# Reading a small, alanine-rich helical site, one mutation at a time

How does an antibody hold a surface that offers mostly alanines, a few larger hydrophobic side chains and a scatter of charges? That was the problem posed by this DUF3263 domain-containing protein from Cytophagales. Small side chains leave little to grip, and nearby lysine, arginine and acidic residues penalize a poorly placed charge. The structures, and every gain, loss or neutral result below, are computational estimates, not measurements.

Target sequence: MVVSKNIEQSLRERLAQTEGGIKAAAALGGISERAAQKIMRFENVTQPTYDAFINGLDRLELAELQRRQENERKAVSKSLVA

Starting Fv, the first parent sequence: VH: EVQLEQSGAELMKPGASVKISCKATGYLDPYHILEWIKQRPGHSLEWIGEIVEFLDKIYYNEKVKGKVTFTADASSNTAYMQLSSLTSEDSAVYYCARKQNGNVYWGQGTTLTVSS VL: DIELTQSPATLSVTPGDSVSLSCRASQSVSFYLHWYQQKSHESPRLLIKYANSLESGIPSRFSGSGSGTDFTLSINSVETEDFGVYFCQQTYELPITFGGGTKLDIK

This is the structural model for those sequences.
Amino acid sequence: MVVSKNIEQSLRERLAQTEGGIKAAAALGGISERAAQKIMRFENVTQPTYDAFINGLDRLELAELQRRQENERKAVSKSLVA
Amino acid sequence: EVQLEQSGAELMKPGASVKISCKATGYLDPYHILEWIKQRPGHSLEWIGEIVEFLDKIYYNEKVKGKVTFTADASSNTAYMQLSSLTSEDSAVYYCARKQNGNVYWGQGTTLTVSS
Amino acid sequence: DIELTQSPATLSVTPGDSVSLSCRASQSVSFYLHWYQQKSHESPRLLIKYANSLESGIPSRFSGSGSGTDFTLSINSVETEDFGVYFCQQTYELPITFGGGTKLDIK
């Protein structure tokens, strides 16, 4: 499995926008933190391991988006009450 | 190494509620997922849902909406599953399973029998 | 929900035989297909994760193959300790689902 410099840069940017980062994405993808660190270092991993990490990151980003939307909704509600 | 210890067998009447516990011990990672699985005799395994504590998220199977409530006590590393309005279809073995660091650990199961 | 169909429902073999168990998904689950063994009165035991990755401590006579919708668990030279029920599980999307199981019996 080959991880390009452009893909690695994108993953770093995506992870930087999340709480828990690599650890959280690995947990959601069902892989070890060590395997996730190999992905971030361009080391050999299997395609299923890479796909699992990306799936975990997708889930993490969805959870973060949902959290932002809930916070925005609460802020609007508070403003309307005041 | 992680061990999951579930509460003991329960014999309940229809309409009652029950709370099953799952206590984790060993080398516990805060980045974990806890799942609950049902197995009725002669049926396959059925995923009830999961708790992703580090996301503050709970996911339920749509089939159990309104039947099941997950809670947890972080100080004792114990998770709970409450089943309400029990019927004979709730008679099953219930498992908790913990996923962390690429591994899966299973509890020993809790047998629930609901009879009139 | 993604349905997993296992076949055959029961497979009777003699120790030393080699067998293949089938799991078919109703839609692609990519490589997110796992195999469990369950013996009577025991919790499920993970054998294979991500279609073909052998879990630590599982004998090398177990192997997995496939991707997408069609998956196979193979046991080369079945031993008496291998008898029990085998389940496939997908984790591609929620709700997580399991196949109906294949019972491996002594002939």
């Amino acid at each position: 499995m080959v991880v390009s410099k452009n893909i690695e840069q994108s993953l770093r940017e995506r992870l930087a926008q999340t709480e828990g980062g690599i650890k959280a994405a690995a947990a959601l993808g069902g892989i070890s933190e060590r395997a996730a660190q190999k992905i971030m270092r361009f080391e050999n991993v299997t395609q299923p391991t890479y796909d699992a990490f990306i799936n975990g990151l997708d889930r993490l980003e969805l959870a973060e988006l949902q959290r932002r939307q809930e916070n925005e909704r609460k802020a609007v509600s508070k403003s309307l009450v005041a | 190494e992680v061990q999951l210890e579930q509460s003991g067998a329960e014999l309940m009447k229809p309409g009652a509620s029950v709370k099953i516990s799952c206590k984790a011990t060993g080398y516990l990672d805060p980045y974990h997922i806890l799942e609950w699985i049902k197995q009725r005799p002669g049926h396959s395994l059925e995923w009830i849902g999961e708790i992703v504590e580090f996301l503050d998220k709970i996911y339920y199977n749509e089939k159990v909406k309104g039947k099941v409530t997950f809670t947890a006590d972080a100080s004792s590393n114990t998770a709970y599953m409450q089943l309400s309005s029990l019927t004979s279809e709730d008679s099953a073995v219930y498992y908790c399973a913990r996923k962390q660091n690429g591994n899966v650990y299973w509890g020993q199961g809790t047998t629930l029998t609901v009879s009139s | 929900d993604i349905e997993l169909t296992q076949s055959p429902a029961t497979l009777s073999v003699t120790p030393g035989d080699s067998v293949s168990l089938s799991c078919r998904a109703s839609q692609s689950v990519s490589f997110y297909l796992h195999w469990y063994q369950q013996k009577s009165h025991e919790s499920p035991r993970l054998l294979i994760k991500y279609a073909n990755s052998l879990e630590s401590g599982i004998p090398s006579r177990f192997s997995g193959s496939g991707s997408g919708t069609d998956f196979t668990l193979s046991i080369n030279s079945v031993e008496t300790e291998d008898f029990g029920v085998y389940f496939c599980q997908q984790t591609y999307e929620l709700p997580i689902t399991f196949g109906g199981g294949t019972k491996l019996d002594i002939k």

Numbering runs sequentially along each chain. In the starting model, VH covered the helix around target Lys23, Ala24, Ala27 and Leu28, and reached target Arg59, Ala63 and Gln66. VL sat over target Pro48, Asp51, Ala52 and Asn55. VH Asn101 met the loop at target Ser32.

## Trial 1: VH p.Phe54Trp, VH p.Tyr59Phe and VL p.Tyr32Trp

VH Phe54 packed against target Ala24, Ala27 and Leu28, while VH Tyr59 made only slight contact with target Arg59. VL Tyr32 packed on target Asp51, Ala52 and Asn55 and hydrogen-bonded to the backbone of Asp51 and Ala52.

The triple mutant was inferior by the score, so the parent sequence stayed. VH Trp54 no longer reached Ala27, VH Phe59 had no steady contact, and VL Trp32 kept its packing but lost both hydrogen bonds. Losing the tyrosine's polar group may have contributed, though the three effects cannot be separated.

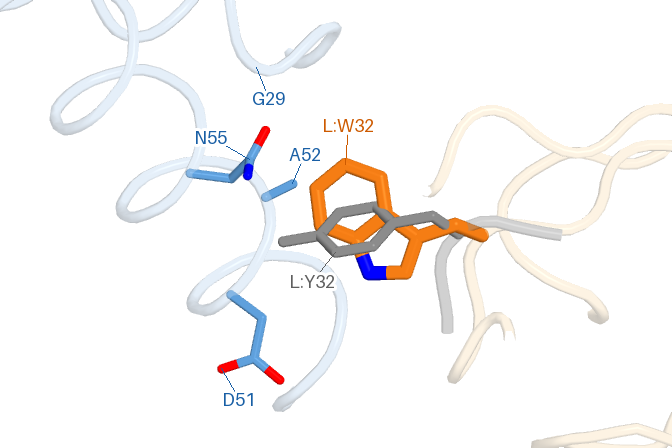
Close-up of VL p.Tyr32Trp, with the old side chain in gray, the new one in orange and target residues Gly29, Asp51, Ala52 and Asn55 in blue. The close-ups each come from a single predicted structure, whose polar contacts are dashed; the description keeps to bonds found in a majority of the models.

## Trial 2: VL p.Phe31Thr

VL Phe31, in CDR-L1, packed on target Pro48. Replacing it with threonine removed an aromatic ring and left a small polar side chain.

Predicted binding was unchanged, and the mutation was not carried forward. Thr31 only grazed target Pro48 and Asp51, and VH Lys57 lost its hydrogen bond to target Gln66. The phenylalanine's packing probably contributed little.

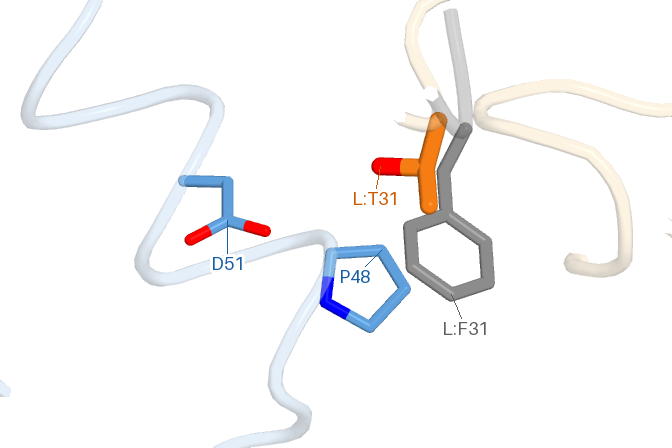
Close-up of VL p.Phe31Thr with target residues Pro48 and Asp51.

## Trial 3: VH p.Tyr31Phe, VH p.Lys57His and VL p.Ser30Arg

VH Tyr31 packed on target Gly20, Lys23 and Ala24. VH Lys57 packed on target Ala63 and hydrogen-bonded to Gln66, and VL Ser30 lightly touched target Asp51.

Together these mutations reduced predicted binding, and the parent sequence was kept. VL Arg30 did form a salt bridge with Asp51, and VH Phe31 retained the tyrosine's packing. VH His57, however, made only marginal contact with Gln66, and VH Leu55 stopped packing on Ala63. The new salt bridge evidently did not offset the combined cost, whose source remains unresolved.

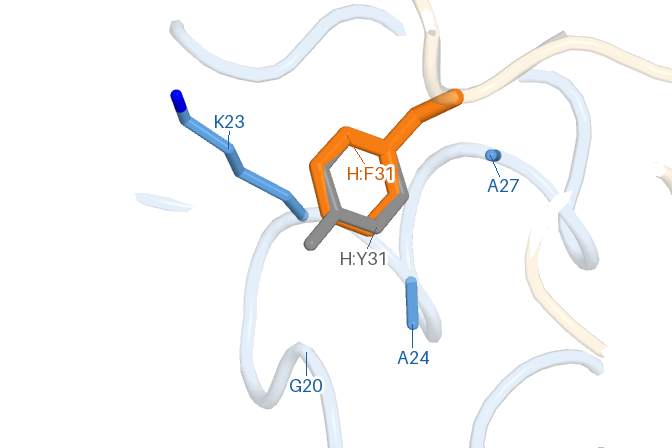
Close-up of VH p.Tyr31Phe with target residues Gly20, Lys23, Ala24 and Ala27.

## Trial 4: VH p.Tyr31Ser, VH p.Lys57Phe and VL p.Tyr32Arg

The same two VH positions changed again, this time alongside VL Tyr32, with its packing and backbone hydrogen bonds around target Asp51 and Ala52.

The outcome was far inferior by the score, and nothing was carried forward. VH Ser31 kept contact only with target Lys23, and VH Phe57 kept Ala63 but lost the Gln66 hydrogen bond. VL Arg32 gained hydrogen bonds to Asn55 and the backbone of Gly29, yet it lay close to target Arg59. Repulsion between like charges is a plausible part of the loss.

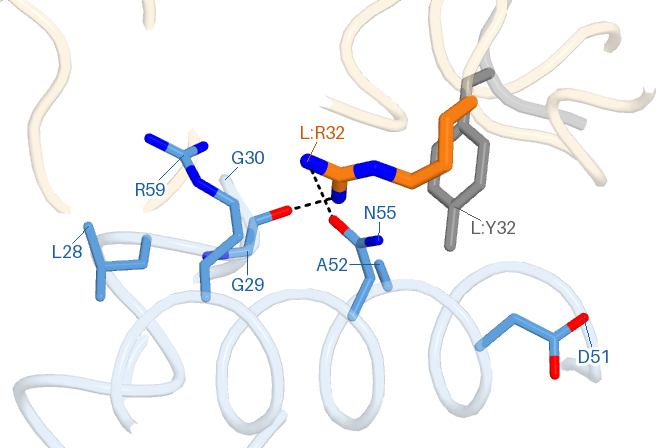
Close-up of VL p.Tyr32Arg with target residues Leu28, Gly29, Gly30, Asp51, Ala52, Asn55 and Arg59.

## Trial 5: VH p.Glu50Gln

VH Glu50, in CDR-H2, formed a salt bridge with target Arg59. Glutamine is similar in size but carries no charge.

By the score, the two versions were equivalent, and the parent sequence retained Glu50. Gln50 replaced the salt bridge with a hydrogen bond to the same arginine, which may have been enough to compensate for the lost charge.

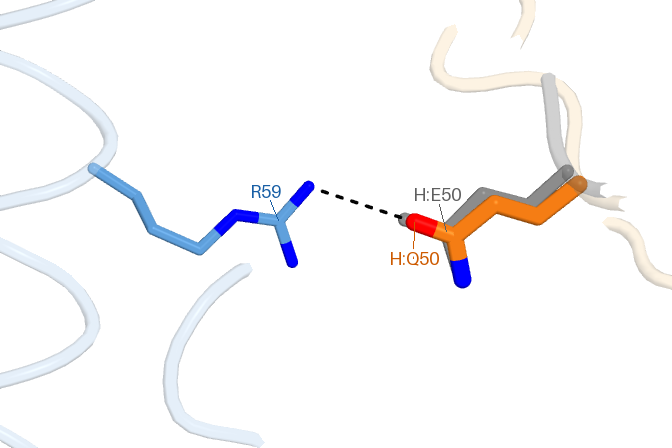
Close-up of VH p.Glu50Gln with target residue Arg59.

## Trial 6: VH p.Asn101Thr

VH Asn101, in CDR-H3, packed on target Ser32, and its side chain hydrogen-bonded to the backbone of target Glu33.

With threonine there, predicted binding was reduced, so Asn101 remained. Thr101 only brushed target Ile31 and Ser32, and the hydrogen bond to Glu33 was gone. Threonine's shorter side chain probably could not replace that contact, although VH Leu55 gained a backbone hydrogen bond to target Arg67.

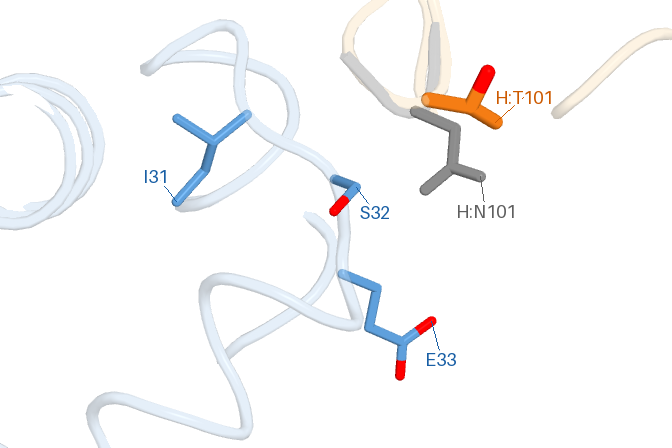
Close-up of VH p.Asn101Thr with target residues Ile31, Ser32 and Glu33.

## Trial 7: VH p.Asn101Asp, VL p.Phe31Thr and VL p.Tyr50Trp

This trial put an acid at VH 101 and brought back threonine at VL 31. It also replaced VL Tyr50, which packed on target Ala52 and hydrogen-bonded to the backbone of Gly29.

Predicted binding improved, and all three mutations entered the parent sequence. VH Asp101 reproduced the asparagine's contacts with Ser32 and Glu33. VL Thr31 touched Pro48 lightly, while VL Trp50 kept Ala52 but lost the Gly29 hydrogen bond. The listed contacts do not explain the gain, and no single mutation can be credited.

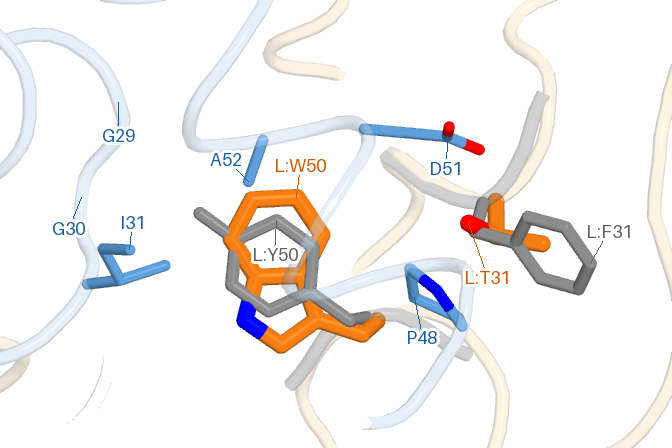
Close-up of VL p.Tyr50Trp and VL p.Phe31Thr with target residues Gly29, Gly30, Ile31, Pro48, Asp51 and Ala52.

## Trial 8: VH p.Gly102His

VH Gly102, beside Asp101, made slight contact with target Gly30, Ile31 and Ser32. Histidine added a sizable side chain facing that loop.

The mutant was inferior by the score, and glycine stayed. His102 actually packed on Ile31 and Ser32, so the contacts alone do not account for the loss. One possible reason is that there was little room for the added bulk.

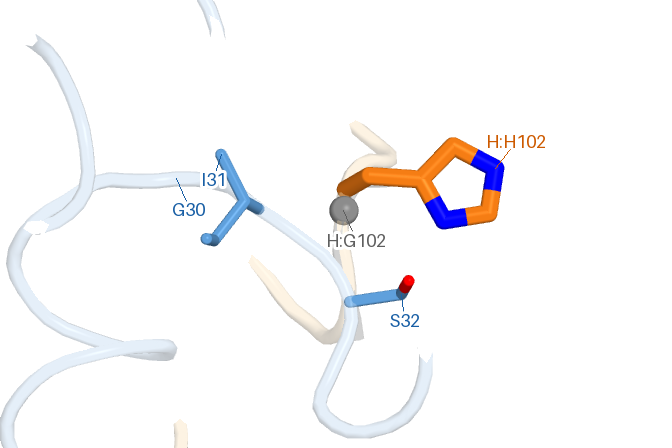
Close-up of VH p.Gly102His with target residues Gly30, Ile31 and Ser32.

## Trial 9: VL p.Tyr32Asn

In the updated parent sequence, VL Tyr32 packed on target Asp51 and Asn55 and hydrogen-bonded to the backbone of Asp51. Asparagine is much smaller and has no ring.

This version was superior by the score and became the parent sequence. Asn32 itself barely met target Asn55, but VL Trp50 now also packed on target Gly30, and the backbone of VL Tyr92 hydrogen-bonded to Asn55. A smaller side chain may have let its neighbors settle closer.

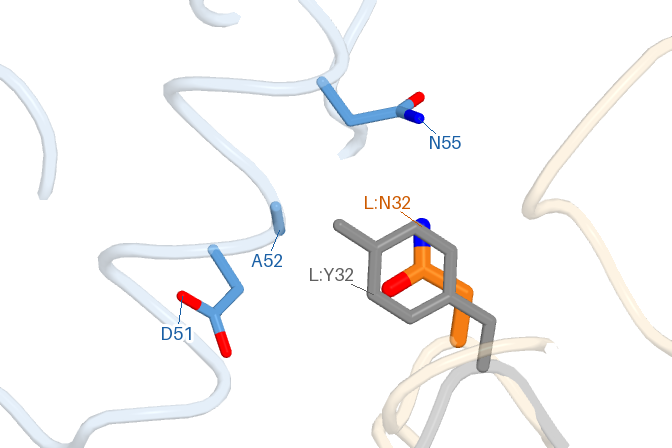
Close-up of VL p.Tyr32Asn with target residues Asp51, Ala52 and Asn55.

## Trial 10: VL p.Tyr92Phe

VL Tyr92, in CDR-L3, contacted target Asn55 through a backbone hydrogen bond. The mutation removed only the side chain's hydroxyl.

It made no appreciable difference to predicted binding, and tyrosine was retained. The backbone hydrogen bond persisted with Phe92, as might be expected when the contact does not depend on the side chain.

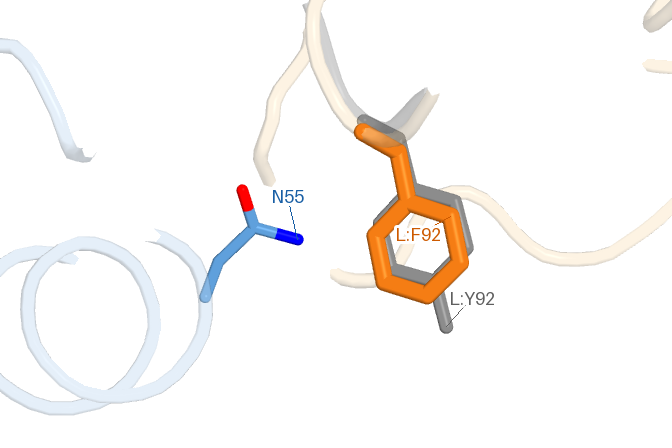
Close-up of VL p.Tyr92Phe with target residue Asn55.

## Trial 11: VH p.Gly102Arg, VL p.Thr31Pro and VL p.Tyr92Trp

VH Gly102 still lay lightly against the Gly30 to Ser32 loop, VL Thr31 now packed on target Pro48, and VL Tyr92 held Asn55 through its backbone.

Predicted binding was greatly reduced, and the parent sequence stood. Yet VH Arg102 packed on Ile31, VL Pro31 on Pro48 and Asp51, and VL Trp92 on Asn55. More contact did not mean a better prediction. Bulk at VH 102 may again have been a problem, but this combination cannot prove it.

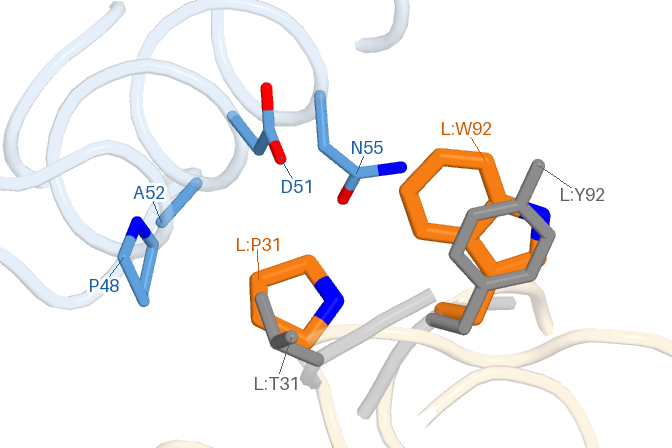
Close-up of VL p.Thr31Pro and VL p.Tyr92Trp with target residues Pro48, Asp51, Ala52 and Asn55.

## Trial 12: VH p.Gly102Gln

Here VH Gly102 changed alone, to a flexible, uncharged side chain.

The score placed it below the parent sequence, which kept its glycine. Gln102 packed on target Ile31 and Ser32, but neighboring VH Asp101 lost its hydrogen bond to the backbone of Glu33. The larger side chain probably disturbed that neighbor.

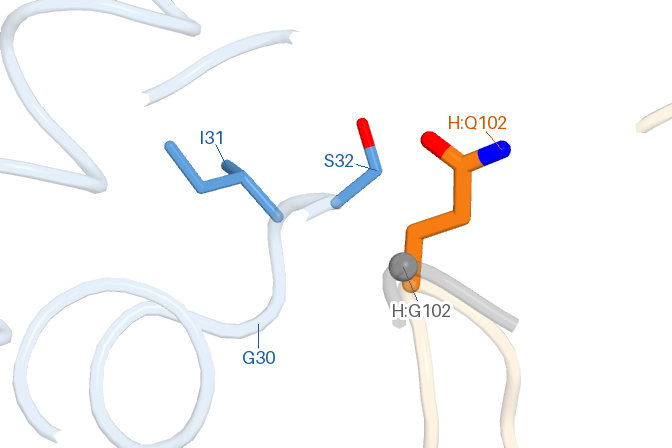
Close-up of VH p.Gly102Gln with target residues Gly30, Ile31 and Ser32.

## Trial 13: VH p.Asp101Tyr

VH Asp101 packed on target Ser32 and hydrogen-bonded to the backbone of Glu33. Tyrosine exchanged a compact acid for a large aromatic ring.

Predicted binding fell sharply, and Asp101 was kept. Tyr101 merely skimmed Ile31 and Ser32, without the Glu33 hydrogen bond. Its bulk was probably a poor substitute for a compact polar side chain.

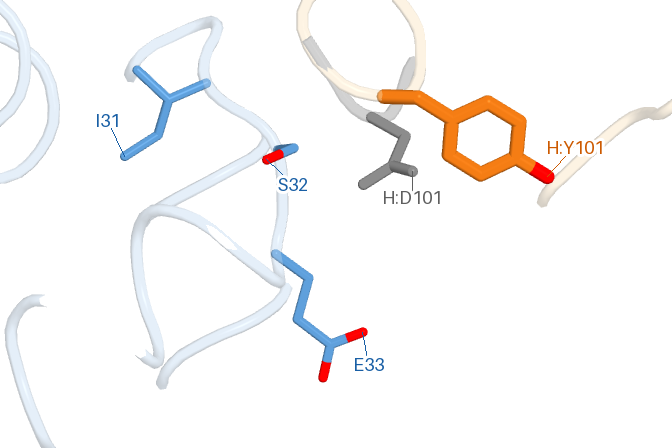
Close-up of VH p.Asp101Tyr with target residues Ile31, Ser32 and Glu33.

## Trial 14: VH p.Phe54Ile, VH p.Tyr59Lys and VL p.Trp50Phe

VH Phe54 packed on target Ala24, Ala27 and Leu28, VH Tyr59 lightly touched Arg59 and Ala63, and VL Trp50 packed on Gly30, Ile31 and Ala52.

The combination was far inferior by the score, leaving the parent sequence unchanged. VL Phe50 preserved the tryptophan's contacts, and VH Lys59 gained a hydrogen bond to target Gln66. VH Ile54, though, kept only Ala24. Its smaller, nonaromatic side chain may have cost packing, but the mutations were not tested separately.

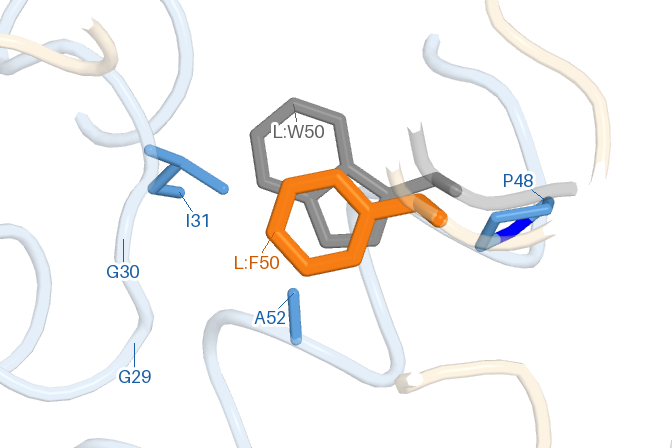
Close-up of VL p.Trp50Phe with target residues Gly29, Gly30, Ile31, Pro48 and Ala52.

## Trial 15: VL p.Ser30Leu

VL Ser30 made glancing contact with target Asp51. Leucine offered a larger, hydrophobic surface.

No meaningful change in predicted binding followed, and serine remained. Leu30 packed on Asp51, but a hydrophobic side chain has little to gain from a charged partner.

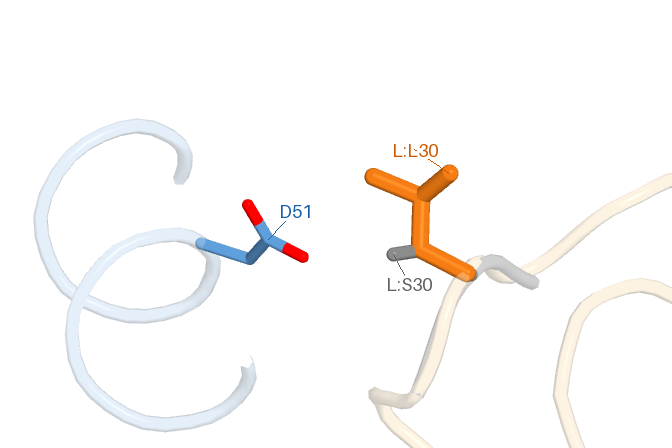
Close-up of VL p.Ser30Leu with target residue Asp51.

## Trial 16: VH p.Tyr59Arg

VH Tyr59 rested lightly near target Arg59 and Ala63. The mutation introduced a positive charge.

Predicted binding was reduced, so the parent sequence kept tyrosine. Arg59 of VH retained only a faint contact with target Gln66. A second positive charge near target Arg59 was probably unwelcome.

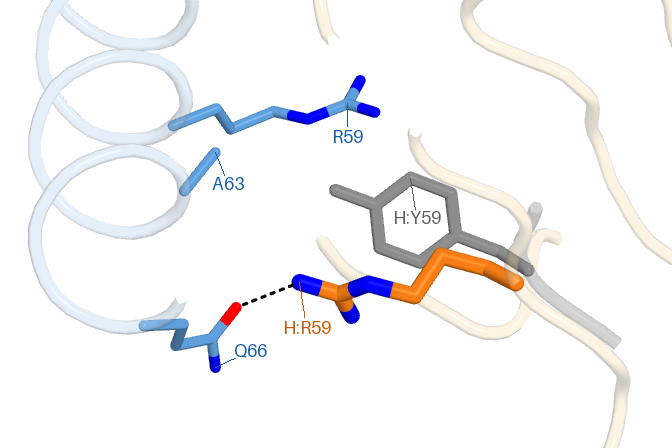
Close-up of VH p.Tyr59Arg with target residues Arg59, Ala63 and Gln66.

## Trial 17: VL p.Trp50Leu

VL Trp50 packed on target Gly30, Ile31 and Ala52. Leucine kept the hydrophobic character but was smaller and not aromatic.

The mutant proved superior by the score and was carried forward. Leu50 packed on target Pro48 and Ala52, and VL Asn32 gained a hydrogen bond to Asn55. A compact aliphatic side chain may suit these small hydrophobic partners better than a broad ring.

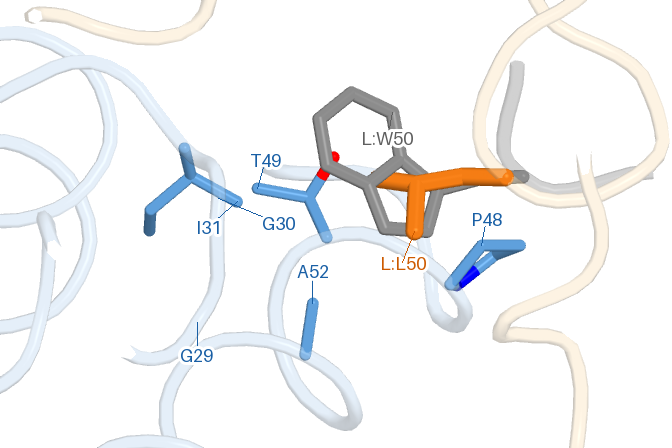
Close-up of VL p.Trp50Leu with target residues Gly29, Gly30, Ile31, Pro48, Thr49 and Ala52.

## The best design overall

The version from Trial 17 finished as the best, with predicted binding far better than the starting Fv. It carried VH p.Asn101Asp, VL p.Phe31Thr, VL p.Tyr32Asn and, relative to the start, VL p.Tyr50Leu.

Final sequence: VH: EVQLEQSGAELMKPGASVKISCKATGYLDPYHILEWIKQRPGHSLEWIGEIVEFLDKIYYNEKVKGKVTFTADASSNTAYMQLSSLTSEDSAVYYCARKQDGNVYWGQGTTLTVSS VL: DIELTQSPATLSVTPGDSVSLSCRASQSVSTNLHWYQQKSHESPRLLIKLANSLESGIPSRFSGSGSGTDFTLSINSVETEDFGVYFCQQTYELPITFGGGTKLDIK

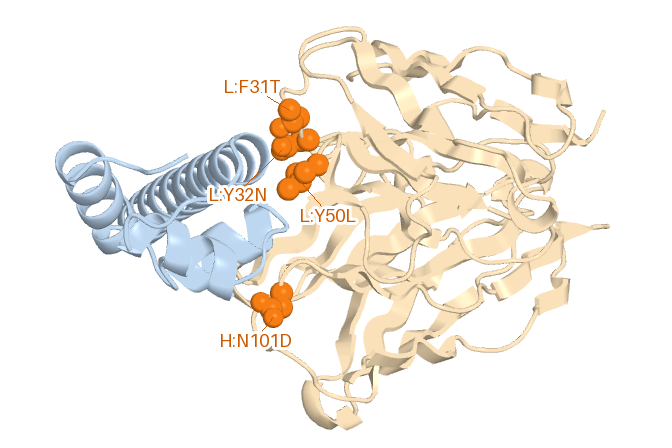
The whole final complex, with the target in pale blue, the binder in pale orange and the side chains that differ from the start as orange spheres.

## What this target wants from a binder

The predictions favored a compact VL surface over target Pro48, Ala52 and Asn55. At VL 50, leucine outranked tryptophan; phenylalanine appeared only in a losing combination. At VL 32, asparagine outranked tyrosine once VL Trp50 was present, while tryptophan and arginine occurred only in losing combinations. VL 31 tolerated threonine in place of phenylalanine.

In CDR-H3, position 101 favored a short polar side chain that could hydrogen-bond to the backbone of target Glu33. Asparagine and aspartate both did so, while threonine and tyrosine lost the bond and ranked lower. Aspartate's own advantage was never isolated. Next to it, VH 102 was best left as glycine: histidine and glutamine each ranked worse alone, and arginine fell within a losing combination.

On the helix, VH Phe54 filled the space over target Ala24, Ala27 and Leu28, and VH Tyr31 covered Gly20, Lys23 and Ala24. Their replacements lost only in combinations, so keeping them is the cautious reading. VH 50 needed a partner for target Arg59, and either glutamate or glutamine served. Added positive charge near that arginine is best avoided, most clearly at VH 59.

The broader lesson is that extra contacts did not reliably improve the prediction. This site appeared to favor side chains that fit over those that simply reach further.